Nanobody substitutions against a putative MarR family transcriptional regulator

Target, from Eubacteriales (possibly one domain of the protein): MNCTSGFKIALLIKEINSKINYKVTEELKNIGLTVPQITAIKFIAHRKKVTVSELSEEMSVTKATVSGILNRLENMNIIKRIRSNEDKRIVYIVFSDEGLSLAKDIKHIMNNCFENIFSNVSKEDLISIDNHLSSLLKVVEKHL

Starting nanobody: EVQLVESGGGLVQAGGSLRLSCVASGITKEMKPMAWYRQPPGNERDWVATILSRHRIYADSVKGRFTVSRDNAKNTLYLQMNSLEPEDTATYYCWDIGNHIWGQGTLVTVSS

A model of the two together, with the target as the first chain:
């Protein structure tokens, strides 16, 4: 008799993600950045350059809200605006040099946070978890 | 083992200035992710300022009046507090973000 189901696995993934996101949010509050600011920084880090429209879609907020977030980030010297040479109507948001340094600082803080969370887990157990989660990801990807 | 010791607190008149110090002992030359917090009497700890590799971030209530800095040769974090107001009265703590370590705090009292 097997008590484990695919639905139970999906619920566990959702709960783990929720608790990890809560922990990340708490750590980011400790550095004094707002959640919308961090979210924008994450998208810029991933995409290298973005438009206001792309950020509005990714963040599910209005362009006016995105513009306000970006104005604060620009005043902090985290981002800068550059105009496309190919289409002067397009303005890209990119990291400044200071913004790249901030993204590295955030990554360092988060790496230390997760090292603390897993500090009492053996290396063997971490490898096992990694292998099973990687396999699970491949299973899910086959059905997309 | 990292230990943090704050100093420089005391009684000051409104409009005055103080400089707090936080000395780190026992560890790493990188004091990049450090913060100042304060706990007003009878209240929870509030974030004041954060110092990162190239950024200094301040709470709106202290922006323009407080400056965070550090001297890596001395393993010391500073908080320069200017134009102090009675609302700035609190115990001030330094926080090592990376190691999750608090100092013991230093009391600042701003009288009217």
């Amino acid at each position: 008799m097997n008590c484990t189901s695919g639905f139970k696995i999906a619920l566990l993934i959702k709960e783990i993600n929720s608790k990890i996101n809560y922990k990340v949010t708490e750590e980011l509050k400790n550095i004094g950045l707002t959640v919308p600011q961090i979210t924008a920084i994450k998208f810029i880090a991933h995409r290298k350059k973005v438009t206001v429209s792309e950020l509005s879609e990714e963040m599910s907020v209005t362009k006016a809200t995105v513009s306000g977030i970006l104005n604060r980030l620009e005043n902090m010297n985290i981002i800068k605006r550059i105009r496309s040479n190919e289409d002067k109507r397009i303005v890209y948001i990119v990291f400044s040099d200071e913004g790249l340094s901030l993204a590295k600082d955030i990554k360092h803080i988060m790496n230390n946070c997760f090292e603390n969370i897993f500090s009492n887990v053996s290396k063997e157990d971490l490898i096992s978890i990694d292998n099973h989660l990687s396999s699970l990801l491949k299973v899910v990807e086959k059905h997309l | 083992e990292v230990q943090l010791v704050e100093s420089g607190g005391g009684l000051v008149q409104a409009g005055g200035s103080l400089r707090l110090s936080c000395v780190a002992s026992g560890i790493t030359k990188e004091m990049k992710p450090m913060a100042w917090y304060r706990q007003p009497p009878g209240n929870e700890r509030d974030w004041v300022a954060t110092i990162l590799s190239r950024h200094r971030i301040y709470a709106d209530s202290v922006k323009g009046r407080f400056t965070v800095s550090r001297d890596n040769a001395k393993n010391t974090l500073y908080l320069q507090m200017n134009s102090l107001e009675p609302e700035d009265t609190a115990t001030y703590y330094c926080w090592d973000i990376g190691n999750h370590i608090w100092g013991q705090g230093t009391l600042v009292t701003v009288s009217s």

Residues were numbered sequentially along each chain, not by an antibody scheme. All structures and outcomes here were computed, with no affinity measurements behind them.

The site was mostly helical and mixed acidic with hydrophobic side chains. The nanobody's CDR2 lay against target M76, I78, E98, S101 and D105, with binder S53 hydrogen-bonded to D105. Framework Y37 and W47, together with CDR2 T50, met target N30, I31 and G32 where a helix ran into a loop. P33 in CDR1 and I97 in CDR3 both touched target I109, and framework K63 sat near the like charge of target R72. Each variant was made from the best design so far and compared with it.

1. R54G, in CDR2, was far less likely to bind, by the model. The arginine had rested against target E98 and S101, and with glycine the nanobody could no longer be placed reliably. Losing a long, positive side chain beside an acidic surface was a plausible cause, as was the added backbone flexibility. R54 was kept.

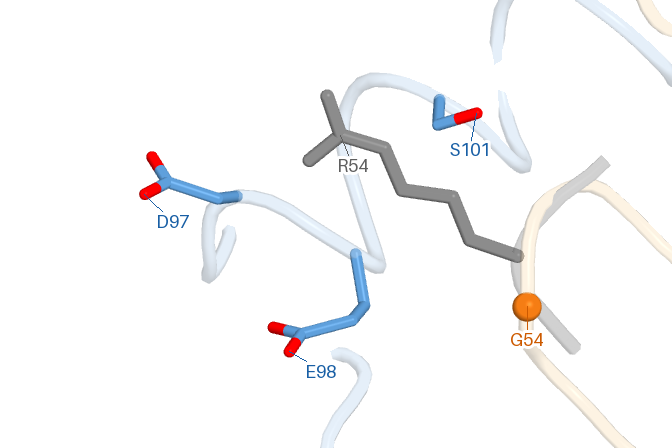
R54G near target D97, E98 and S101, with the old side chain in gray, the new one in orange and target residues in blue. In every panel, a dashed line is a polar contact in that particular model; a bond that most other predictions lack is treated as absent in the text.

2. The calculation strongly disfavored T50D, also in CDR2. Threonine had hydrogen-bonded to the backbone of target I31 and nestled against that residue, whereas the variant had no dependable binding arrangement. Aspartate lacks both the hydroxyl donor and the methyl group, and it probably put a charge where there was little to compensate it. T50 stayed.

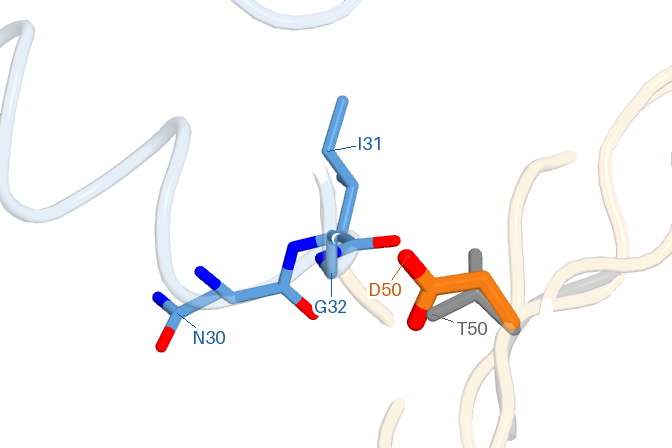
T50D beside target N30, I31 and G32, with the variant superimposed on the earlier design's pose.

3. L52T, in CDR2, was expected to reduce affinity sharply. Leucine had lain against target D105, and its replacement left the position of the nanobody uncertain. Threonine is shorter, more polar and branched close to the backbone, so it may have failed to fill the same space. The substitution was dropped.

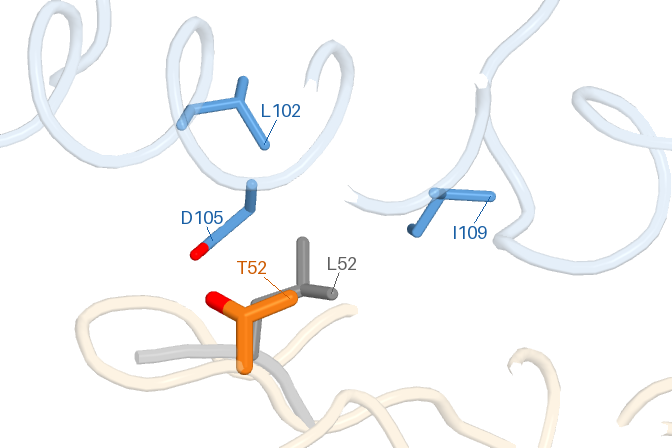
L52T with target L102, D105 and I109, the variant overlaid on the earlier design's pose.

4. With L52N, binding was again much less likely, by the model. No trustworthy complex emerged to show what replaced the leucine's contact with target D105. Asparagine is close to leucine in size but ends in a polar amide, which suggested that nonpolar character mattered as well as bulk. Leucine was retained.

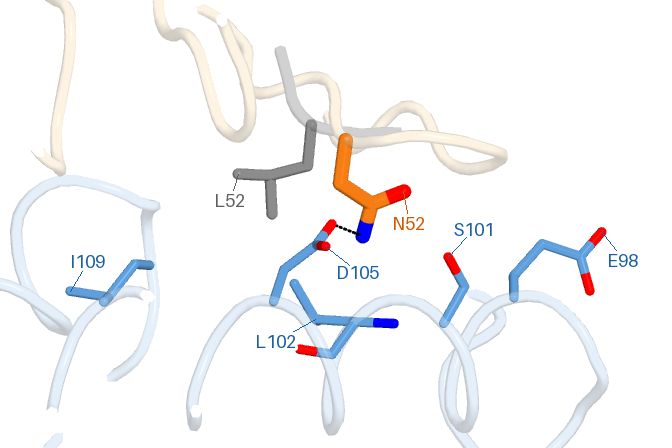
L52N among target E98, S101, L102, D105 and I109.

5. L52A was heavily disfavored by the calculation. Alanine kept the position nonpolar but removed most of the side chain that had reached target D105, and the docking became unreliable. A methyl group alone apparently covered too little of the target helix, and the starting design remained the best so far.

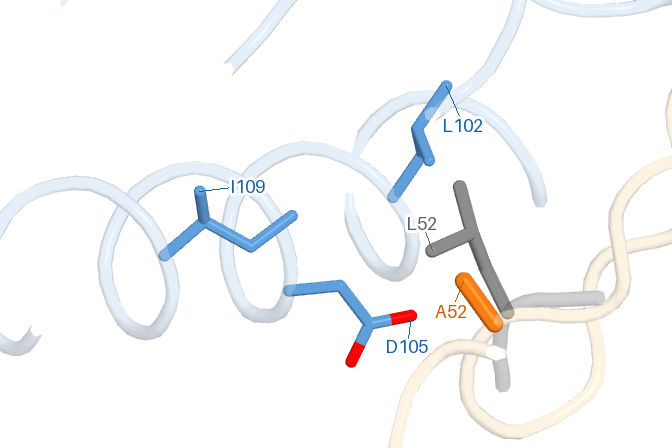
L52A facing target L102, D105 and I109.

6. H100Y, in CDR3, was about as likely to bind as the best design so far, by the model. Histidine had only grazed target E27, while tyrosine hydrogen-bonded to it and reached target C113 and N116. Elsewhere, binder W47 and T50 gained hydrogen bonds to the backbone of target N30, but Y37 lost its bond to that backbone. T50 also lost its bond to the target I31 backbone, and W47 moved off I31. The gains and losses may have cancelled, and H100 was kept.

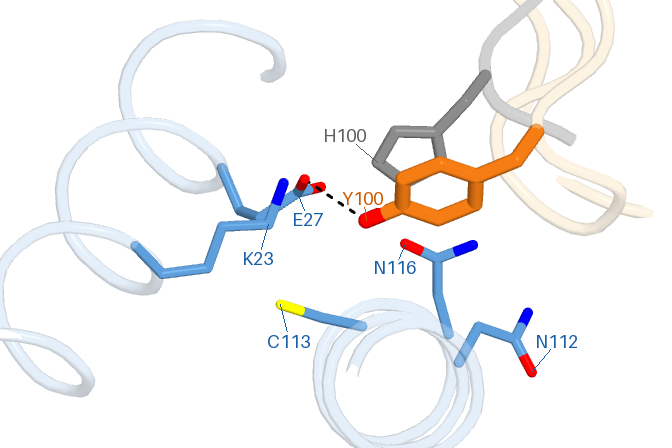
H100Y with target K23, E27, N112, C113 and N116.

7. A large drop in affinity was expected from L52K. Lysine could in principle have paired with target D105, which the leucine had touched, but no reliable binding geometry was found. A nearby opposite charge seemed a poor exchange for a branched hydrocarbon fitted against the helix. The variant was set aside.

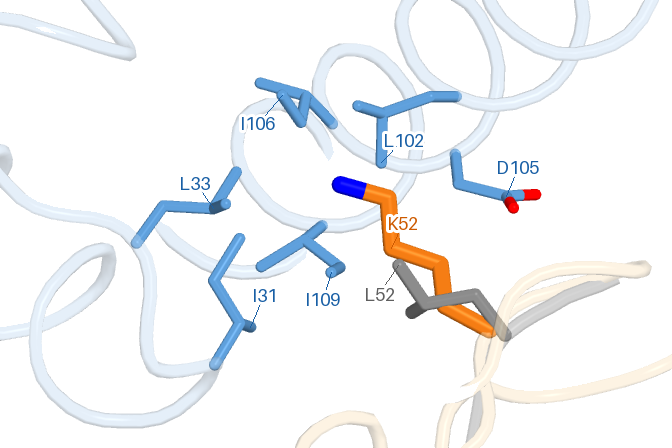
L52K near target I31, L33, L102, D105, I106 and I109, with the variant placed on the earlier design's pose.

8. R54E was disfavored by the calculation. The arginine's contacts with target E98 and S101 gave way to an uncertain placement of the binder. Glutamate brought a negative charge toward target D97 and E98, so repulsion was a reasonable inference, although the contacts did not explain why the setback was smaller than with glycine. Both results pointed to a need for something arginine supplied, and it stayed.

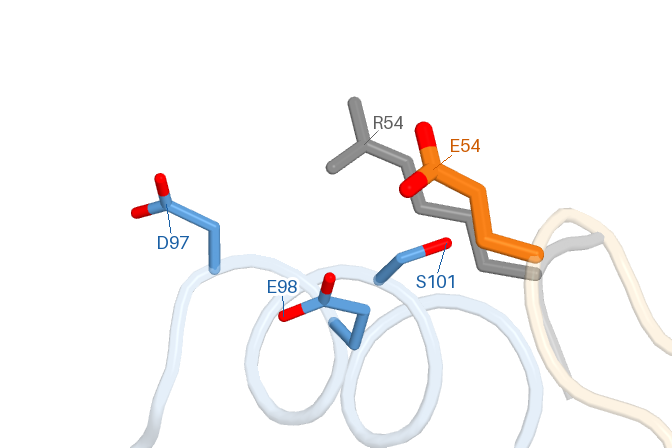
R54E beside target D97, E98 and S101.

9. By the model, L52R made binding far less likely. As with lysine, the leucine's fit against target D105 was not replaced by any credible interface. Arginine offered length and positive charge, but its guanidinium group was probably too polar or too large for this spot. L52 was left in place.

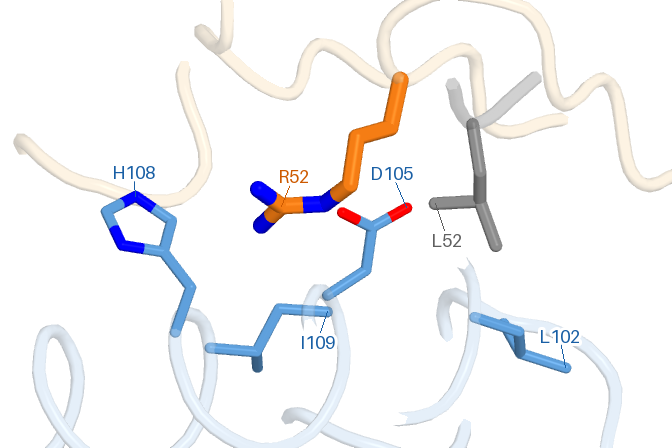
L52R with target L102, D105, H108 and I109.

10. G98L, in CDR3, was expected to enhance affinity. Glycine had made only glancing contact with target N112. Leucine settled against target I109 and N112, and its backbone hydrogen-bonded to N112, while binder W95 came into contact with target N30. Placing a hydrophobic side chain over I109 probably helped, and replacing glycine may also have steadied the loop. This variant became the best design so far.

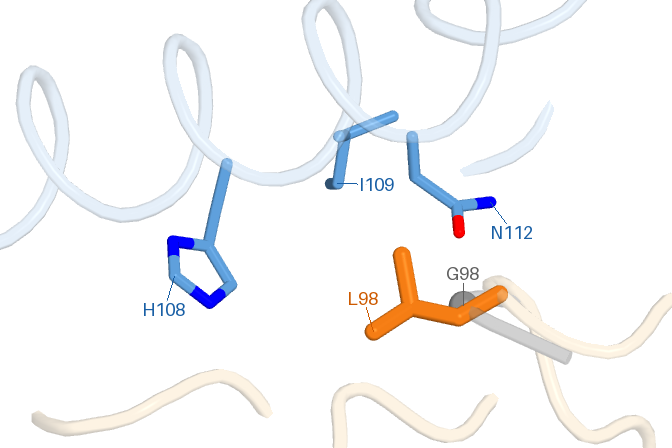
G98L next to target H108, I109 and N112.

11. The calculation neither favored nor disfavored L98V. Valine touched target H108 and N112 but gave up the leucine's contact with I109 and its backbone hydrogen bond to N112. Neither lost interaction therefore looked essential, and a branched nonpolar side chain against this helix seemed to be enough. With no clear gain, L98 was carried forward.

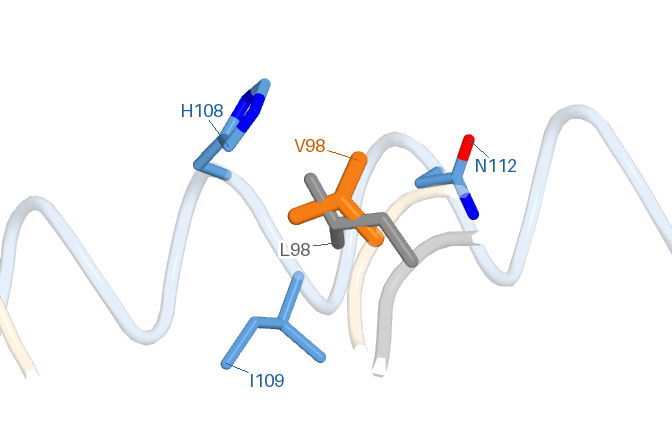
L98V against target H108, I109 and N112.

12. L52S, on the design carrying G98L, was expected to reduce affinity greatly. The nanobody again had no well-defined position once the leucine against target D105 was gone. Serine is both small and polar, and any hydrogen bond it might have offered apparently could not replace the lost packing. It was not adopted.

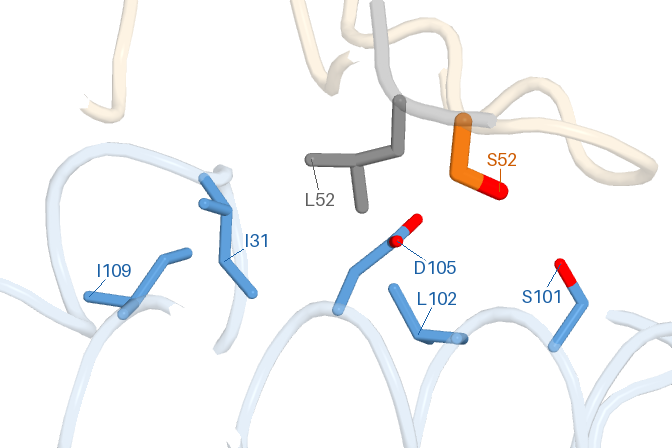
L52S among target I31, S101, L102, D105 and I109.

13. H100K left the expected affinity essentially unchanged. In the best design so far, H100 now hydrogen-bonded to target E27. Lysine turned this into a salt bridge, while binder W95 lost its contact with target N30. An ion pair near the edge of an interface often gains little over a hydrogen bond because water competes for both charges, which may have applied here. Histidine was retained.

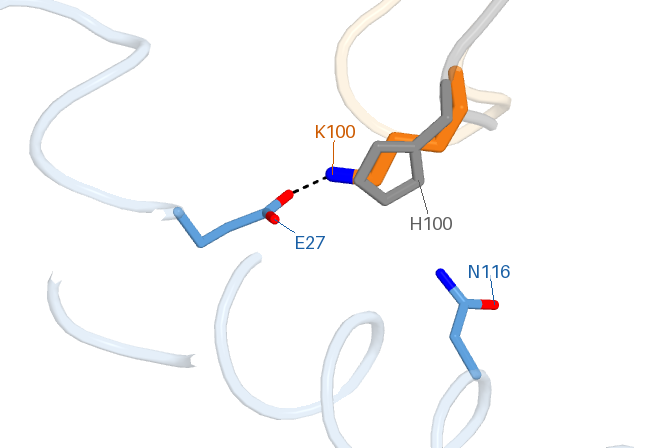
H100K with target E27 and N116.

14. L52P was less likely to bind, by the model, though the decline was milder than for the other substitutions there. Proline kept the leucine's contact with target D105 and added L102, and binder R54 gained a hydrogen bond to the backbone of target D97. Its nonpolar ring may have preserved part of the leucine's role, but the added contacts did not account for the decline. L52 stayed.

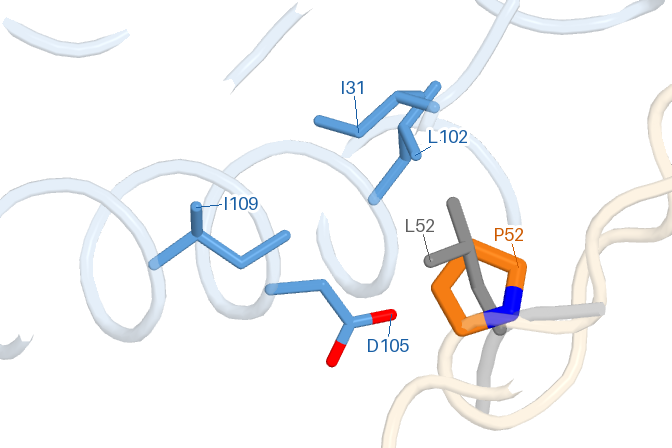
L52P near target I31, L102, D105 and I109.

15. The calculation favored H55P, in CDR2. By this stage the histidine lay against target E98 alone. Proline held that contact and also reached the hydrophobic target L102, while binder R54 came to rest against target D97. A compact nonpolar ring plausibly suited L102, and its restricted backbone may have held the CDR2 turn in a useful shape. H55P joined G98L in the best design so far.

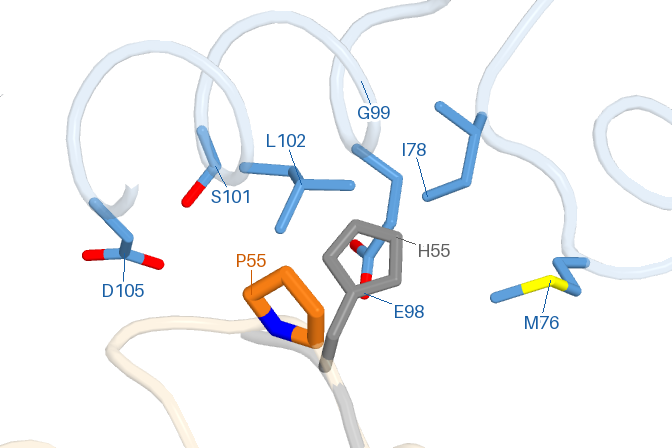
H55P with target M76, I78, E98, S101, L102 and D105.

16. H100K, now alongside H55P, was about equally likely to bind, by the model. The histidine's hydrogen bond to target E27 once more became a salt bridge. This time binder R54 lost contact with target D97, and binder I57 with target L33. The repeat suggested that a full positive charge here added little overall, and H100 was kept.

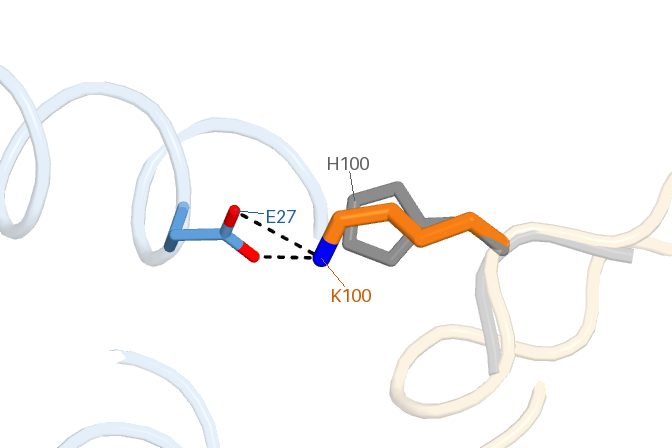
H100K opposite target E27.

17. I97V, in the binder's CDR3, was expected to enhance affinity. Isoleucine had by then been touching only target I31, whereas the smaller valine met both I31 and I109. Binder W47 gained a hydrogen bond to the I31 backbone, although S53 lost one to target S101 and I57 lost contact with target L33. Trimming one carbon may have let the loop sit more snugly on the hydrophobic patch. The substitution was carried forward.

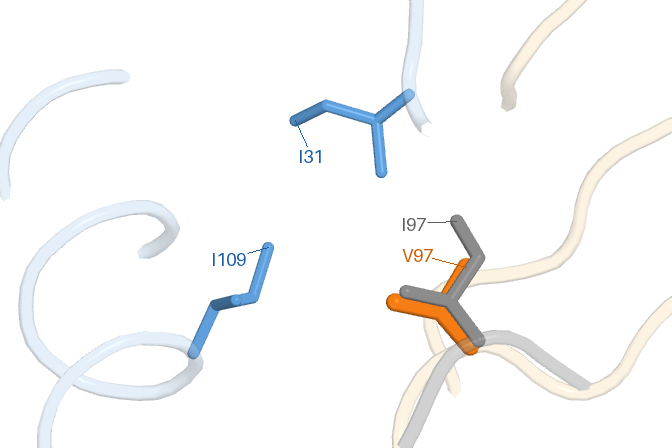
I97V beside target I31 and I109.

The best design overall combined H55P, I97V and G98L. It was far more likely to bind than the starting nanobody, by the model, and its interface was predicted with confidence.

Final nanobody: EVQLVESGGGLVQAGGSLRLSCVASGITKEMKPMAWYRQPPGNERDWVATILSRPRIYADSVKGRFTVSRDNAKNTLYLQMNSLEPEDTATYYCWDVLNHIWGQGTLVTVSS

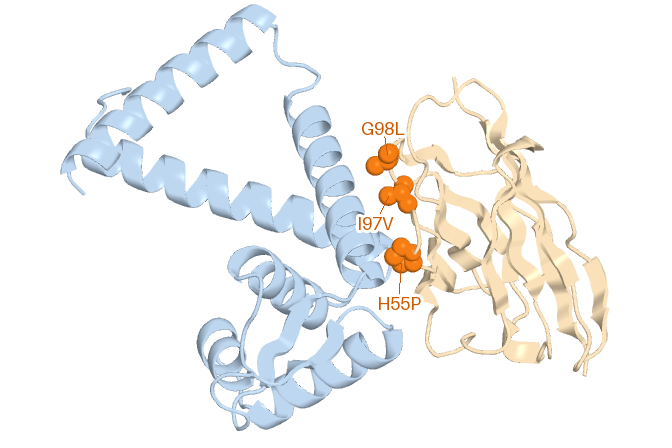
The whole final complex, with the target in pale blue, the binder in pale orange and the side chains that differ from the start as orange spheres.

For this target, the predictions favored nonpolar side chains of the right size on its hydrophobic residues, with polar contacts around them. Binder position 52 needed leucine, which lay against target I31 and D105 in the final complex. Valine at binder 97 spanned target I31 and I109, leucine or valine at binder 98 covered the helix around H108 and N112, and proline at binder 55 reached target L102. Threonine at binder 50 hydrogen-bonded to the target I31 backbone, and arginine at binder 54 ended in a salt bridge with target E98.

Other modelled contacts were never tested by substitution: binder Y37, W47 and W95 along target N30 to G32, S53 with target D105, I57 with target M76, and D60 in a salt bridge with target R72. Binder position 100, facing target E27, accepted histidine, tyrosine or lysine about equally. The calculations argued against aspartate at binder 50, glycine or glutamate at 54, and every replacement tried at 52, even the positive ones that might have seemed natural partners for target D105.